Minibinder design against a YtkA-like domain-containing protein

The target is a YtkA-like domain-containing protein from Epsilonproteobacteria.

Target sequence: MKKIASMLLFLFLIGSTLQGAGFEKHGQVGDLHIDITSKKSLVKGLNDLTIQITKDGKYLNDAKVIFKVFMPQMPGMPYMEDKKKAKFIKDGKYIVKVNFSMRGTWQIRVYITTKDGEKYLYKSSVNI

Starting binder, 64 residues: SVLEQKEDMLDQFSASMADYDRKLAALPPDSPAARALRAERDRYERAFKAFFREFLRRHGLPPQ

Every structure and binding outcome here is a computed prediction, not a measurement.

Round 1. The Q12E, D19V variant is predicted to bind less avidly than the incumbent, here the starting design. Both edits lie in helix 1. Binder Gln12 packs against target Pro72, Met74, Thr105 and Gln107, and hydrogen-bonds to Gln107 and the Thr105 backbone. Binder Asp19 hydrogen-bonds to target Asn127. The variant has no reliable placement. Glutamate keeps glutamine's shape but lacks its hydrogen-bond donor, and valine's side chain makes no such bonds, so either edit could be responsible.

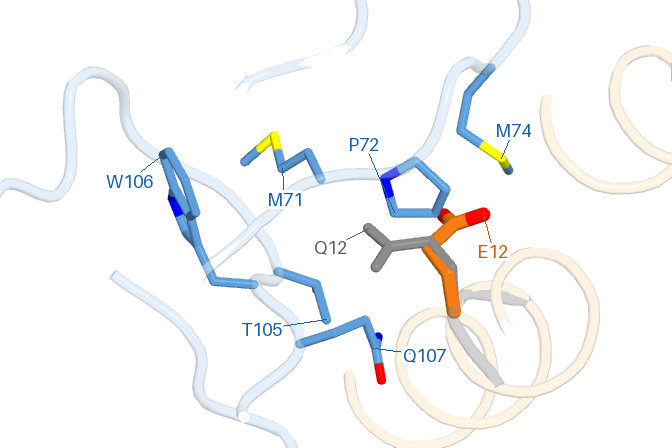
Q12E near target Pro72, Thr105 and Gln107, overlaid on the earlier pose, with the old side chain gray, the new one orange and target residues blue. Dashes in these pictures mark polar contacts in a single prediction; the discussion ignores those that don't recur across predictions.

Round 2. Per the model, E7Q with Q12N probably lowers affinity. Binder Glu7, in helix 1, has no steady contact to lose, which points toward position 12. Asparagine keeps the amide but is one carbon shorter and may not reach target Thr105 and Gln107. The variant's pose is too uncertain to check this.

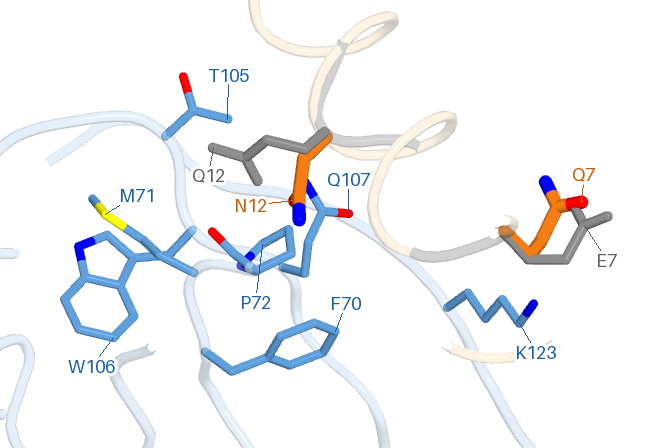
Q12N and E7Q overlaid on the earlier pose, with target Thr105, Gln107 and Lys123.

Round 3. D8K and M9Y, both in helix 1, produce looser predicted binding than the incumbent, with no dependable pose. Binder Asp8 rests on target Phe70 and forms a salt bridge with Arg109, so lysine would set one positive charge against another. Binder Met9 only grazes target Pro72 and Gln73, and the effect of tyrosine there cannot be separated out.

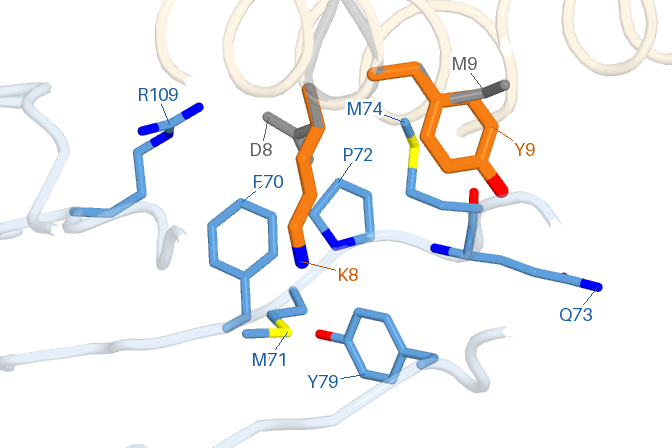
D8K and M9Y overlaid on the earlier pose, with target Phe70, Pro72, Gln73 and Arg109.

Round 4. Predicted binding for E7S with M9H is far better than the incumbent's. Binder Ser7 gains a hydrogen bond to target Lys123, and His9 packs on Pro72, which methionine only brushed. Some packing disappears: binder Gln12 on target Gln107, and Tyr44 and Phe48 of helix 2 on target Met74. The new contacts may seat helix 1 better, though neither edit can be credited alone. Both carry forward in the new incumbent.

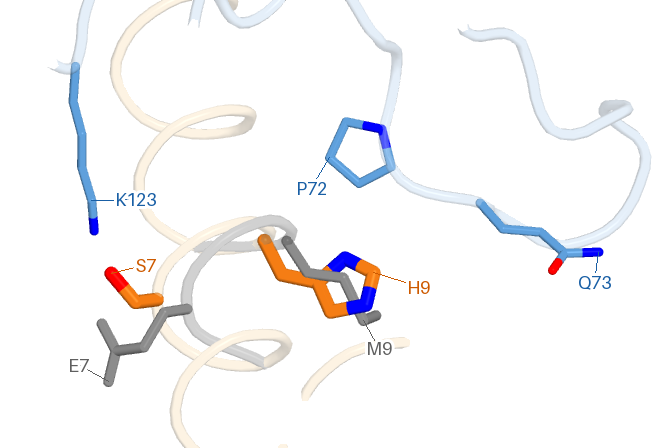
M9H and E7S with target Pro72, Gln73 and Lys123.

Round 5. The binder with S7F and K23G is expected to bind far less avidly than the incumbent, and it finds no convincing pose. Phenylalanine replaces the hydroxyl that bonds to target Lys123 with a bulky nonpolar ring. Binder Lys23 has only marginal contact with target Asn127, but glycine there could destabilize helix 1.

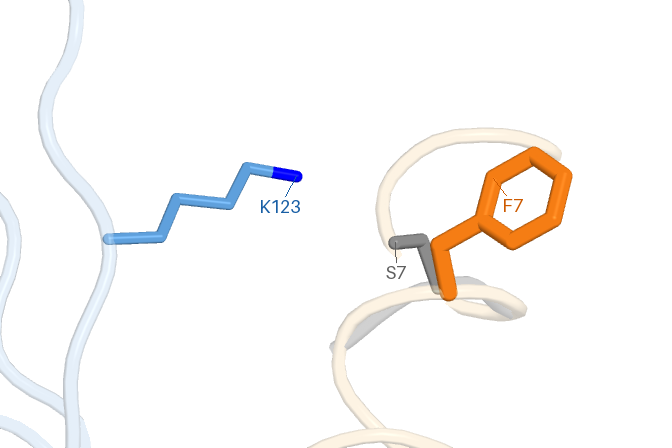
S7F beside target Lys123, overlaid on the earlier pose.

Round 6. The H9V, D11V variant is likely, in the model, to bind far less avidly than the incumbent. Binder His9 packs on target Pro72, and Asp11 forms a second salt bridge to Arg109. Valine cannot pair with that charge and may be too short to replace the histidine ring. With the pose unresolved, both explanations stay open.

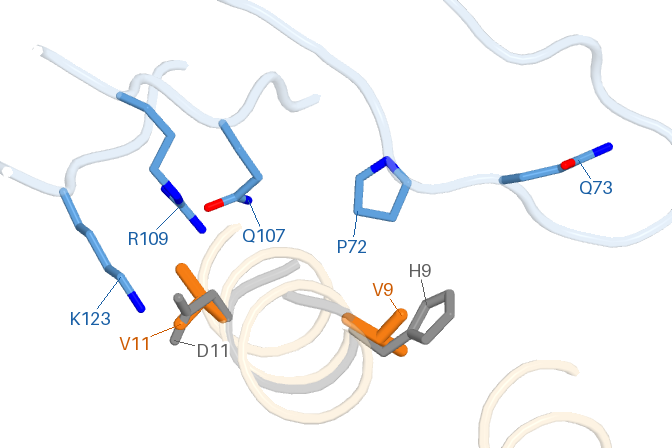
H9V and D11V overlaid on the earlier pose, with target Pro72 and Arg109.

Round 7. Per the model, S7G with A15V probably lowers affinity sharply, and no trustworthy pose emerges. Glycine gives up the bond to target Lys123. Binder Ala15, in helix 1, lightly touches the target strand residues Thr105, Gln107 and Ser125, where a branched side chain may keep the helix from lying close.

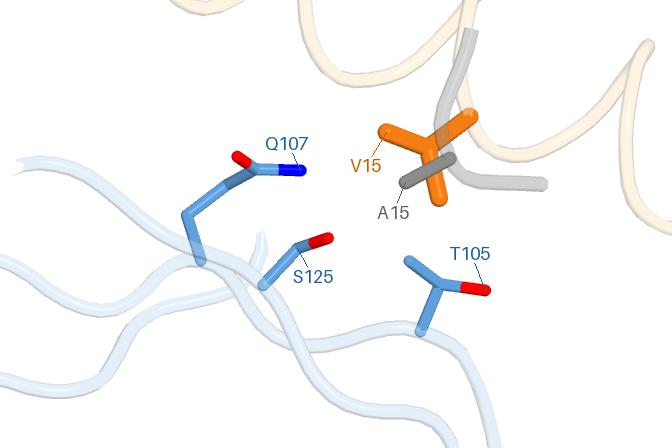
A15V with target Thr105, Gln107 and Ser125.

Round 8. S1D and E54R produce tighter predicted binding than the incumbent. Binder position 1, in the loop at the start of the chain, has no steady target contact before or after. In helix 2, Arg54 just reaches target Pro75, whereas glutamate made no lasting contact. So small a change hardly explains the gain. Both edits join the incumbent.

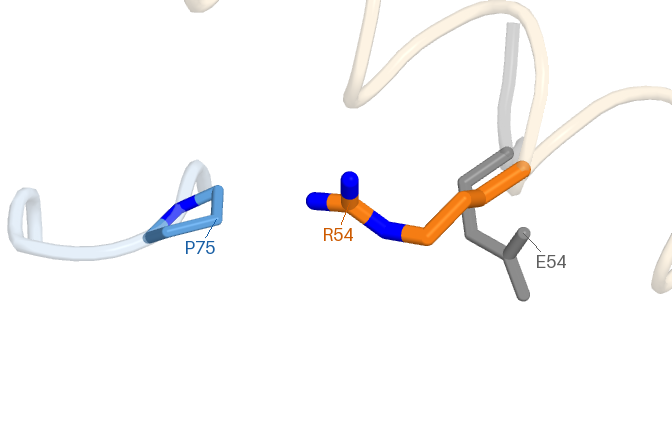
E54R beside target Pro75.

Round 9. Predicted affinity for S14T with D19A is better than the incumbent's. Binder position 14, in helix 1, has no steady contact as serine or threonine. Ala19 still packs on target Asn127 but loses aspartate's hydrogen bond, so that bond appears dispensable. Alanine favors helices and avoids burying a charge, either of which might help. The pair carries forward.

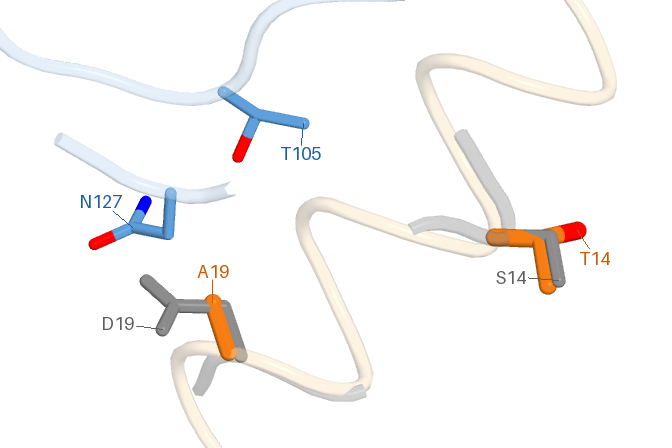
D19A and S14T with target Thr105 and Asn127.

Round 10. The binder with D8E and K23A is expected to bind far less avidly than the incumbent, and its placement is uncertain. Glutamate keeps the charge, but its extra carbon may spoil the fit against target Phe70 and Arg109. Alanine removes only a glancing contact with target Asn127, although a role for binder Lys23 is not excluded.

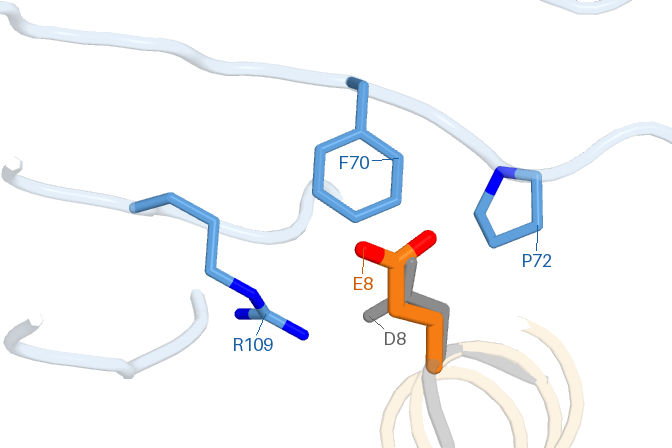
D8E overlaid on the earlier pose, with target Phe70, Pro72 and Arg109.

Round 11. The Q12Y, F51R variant is predicted to bind far less avidly than the incumbent, with no credible pose. Tyrosine is probably too large to reproduce the bonds from binder Gln12 to target Thr105 and Gln107. In helix 2, Phe51 lies against Met74 and Pro75 of the target loop, a nonpolar surface that suits a charged arginine poorly.

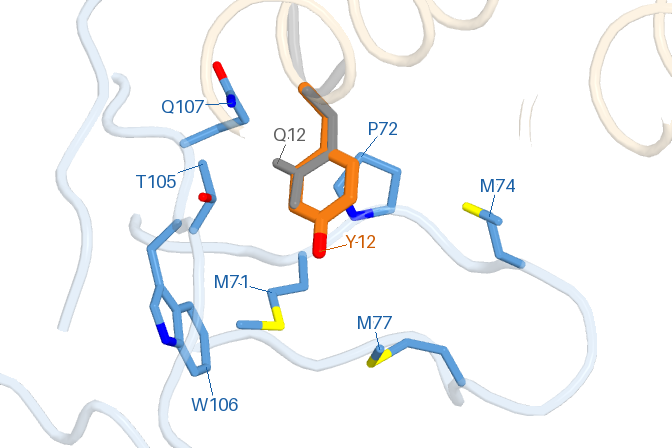
Q12Y overlaid on the earlier pose, with target Pro72, Met74, Thr105 and Gln107.

Round 12. Per the model, A19M with F51Y probably lowers affinity by a wide margin. Binder Met19 still packs on target Asn127. Tyr51 keeps the contacts with target Met74 and Pro75 and adds a hydrogen bond to the Gln73 backbone. These contacts do not explain the decline, but they show that an added hydrogen bond need not mean a better prediction.

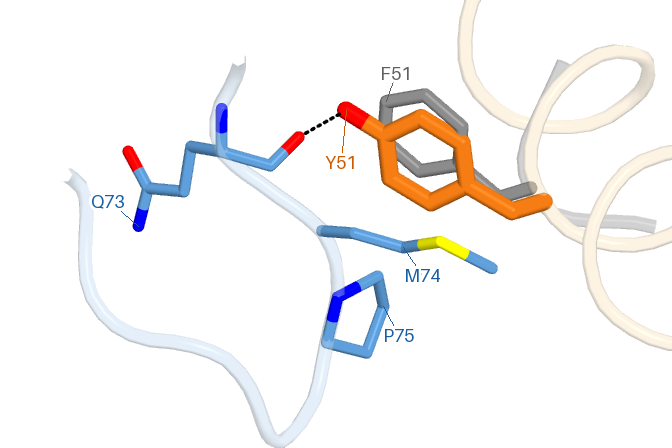
F51Y with target Gln73, Met74 and Pro75.

Round 13. H9F and D11E produce much looser predicted binding than the incumbent, and the pose cannot be trusted. Binder His9 now only skims target Pro72 and Gln73, and phenylalanine swaps its polar ring for a larger nonpolar one. Glu11 keeps the negative charge but may be too long for aspartate's salt bridge to target Arg109.

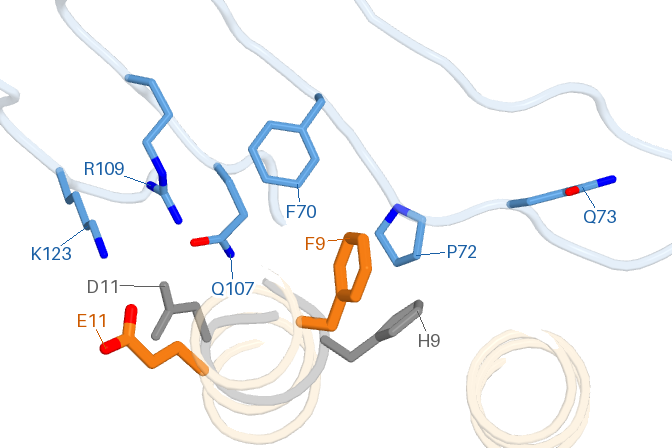
H9F and D11E with target Pro72, Gln73 and Arg109.

Round 14. Predicted binding for Q12M with R22Y is far worse than the incumbent's, with no settled pose. Methionine is about as long as glutamine but cannot replace its bonds to target Thr105 and Gln107, which suggests that filling the space is not enough. Binder Arg22, in helix 1, only brushes target Asn127, so tyrosine's part is unclear.

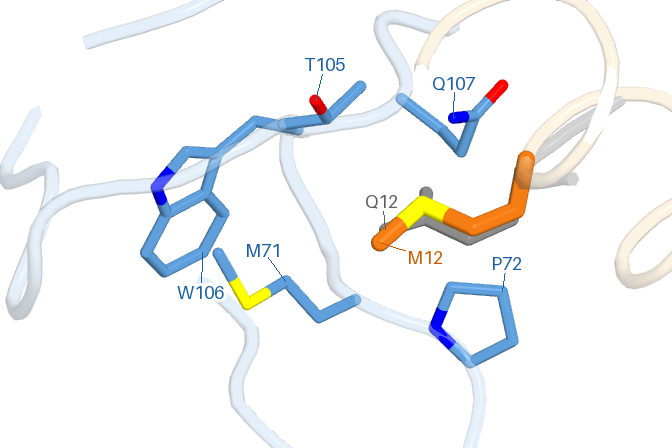
Q12M with target Pro72, Thr105 and Gln107.

Round 15. The binder with D8Q and A15S is expected to bind far less avidly than the incumbent and is not placed reliably. Glutamine is longer than aspartate and has no charge to pair with target Arg109. Serine adds a hydroxyl where binder Ala15 sits close to target Thr105, Gln107 and Ser125, and even that may be unwelcome.

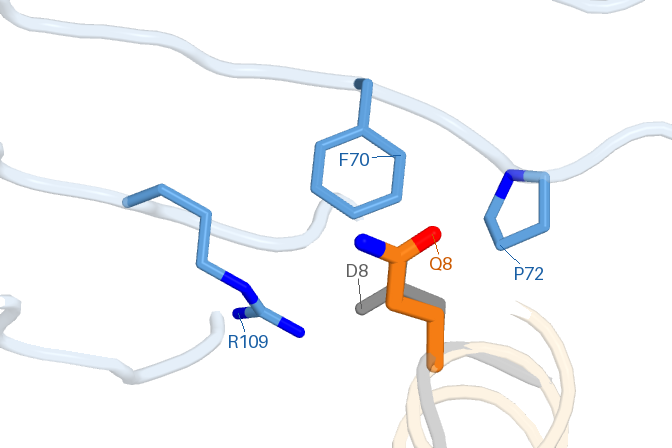
D8Q overlaid on the earlier pose, with target Phe70, Pro72 and Arg109.

Round 16. The D11E, Q12G variant is predicted to bind far less avidly than the incumbent, again without a dependable pose. Glutamate lengthens the side chain facing target Arg109, as in round 13. Glycine removes the side chain that packs on target Pro72 and bonds to Thr105 and Gln107, and it may also loosen helix 1.

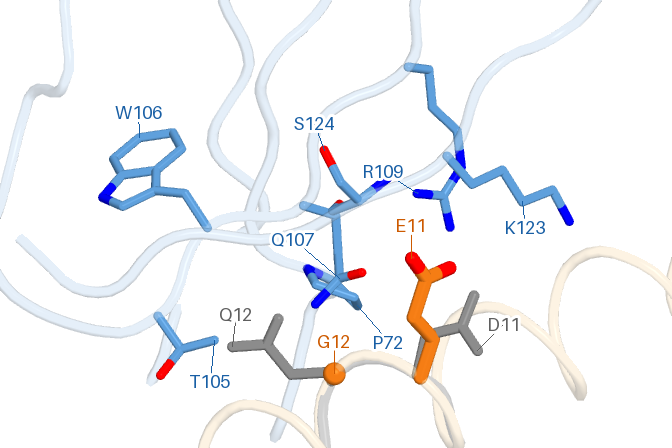
Q12G and D11E overlaid on the earlier pose, with target Thr105, Gln107 and Arg109.

The best design is the incumbent from round 9, carrying S1D, E7S, M9H, S14T, D19A and E54R. It is predicted to bind far better than the start, with a confidently modelled interface.

Final sequence: DVLEQKSDHLDQFTASMAAYDRKLAALPPDSPAARALRAERDRYERAFKAFFRRFLRRHGLPPQ

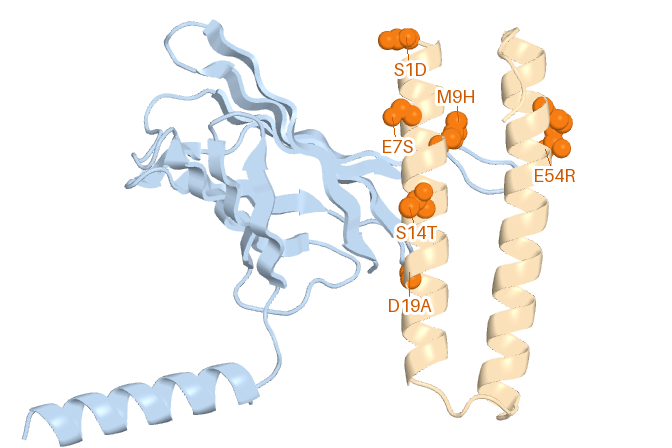
The whole final complex, with the target pale blue, the binder pale orange and side chains that differ from the start as orange spheres.

The predictions favor a binder that meets the target's strands with closely fitted polar groups and its loop with aromatic rings. In helix 1, they favor short acidic side chains at Asp8 and Asp11, both paired with target Arg109, with Asp8 also resting on Phe70. Position 12 appears to need the length and amide of glutamine to pack on target Pro72 and Thr105 and bond to Gln107 and the Thr105 backbone. Binder Ser16 adds a hydrogen bond to target Thr105, and a small Ala19 packs on Asn127. In helix 2, Tyr44 and Phe48 again lie on target Met74 in the final model, while Phe51 covers Met74 and Pro75.

The predictions also favor keeping binder Ser7, His9 and Ala15, though none is among the main contacts of the final model. They disfavor variants that lengthen, neutralize or reverse either Arg109-facing aspartate, replace Gln12, enlarge Ala15 or Ala19, or put a more polar side chain at position 51. Every edit comes paired with another, so these preferences are inferences, best supported at binder positions 8, 11 and 12, where several different pairings all lower predicted affinity.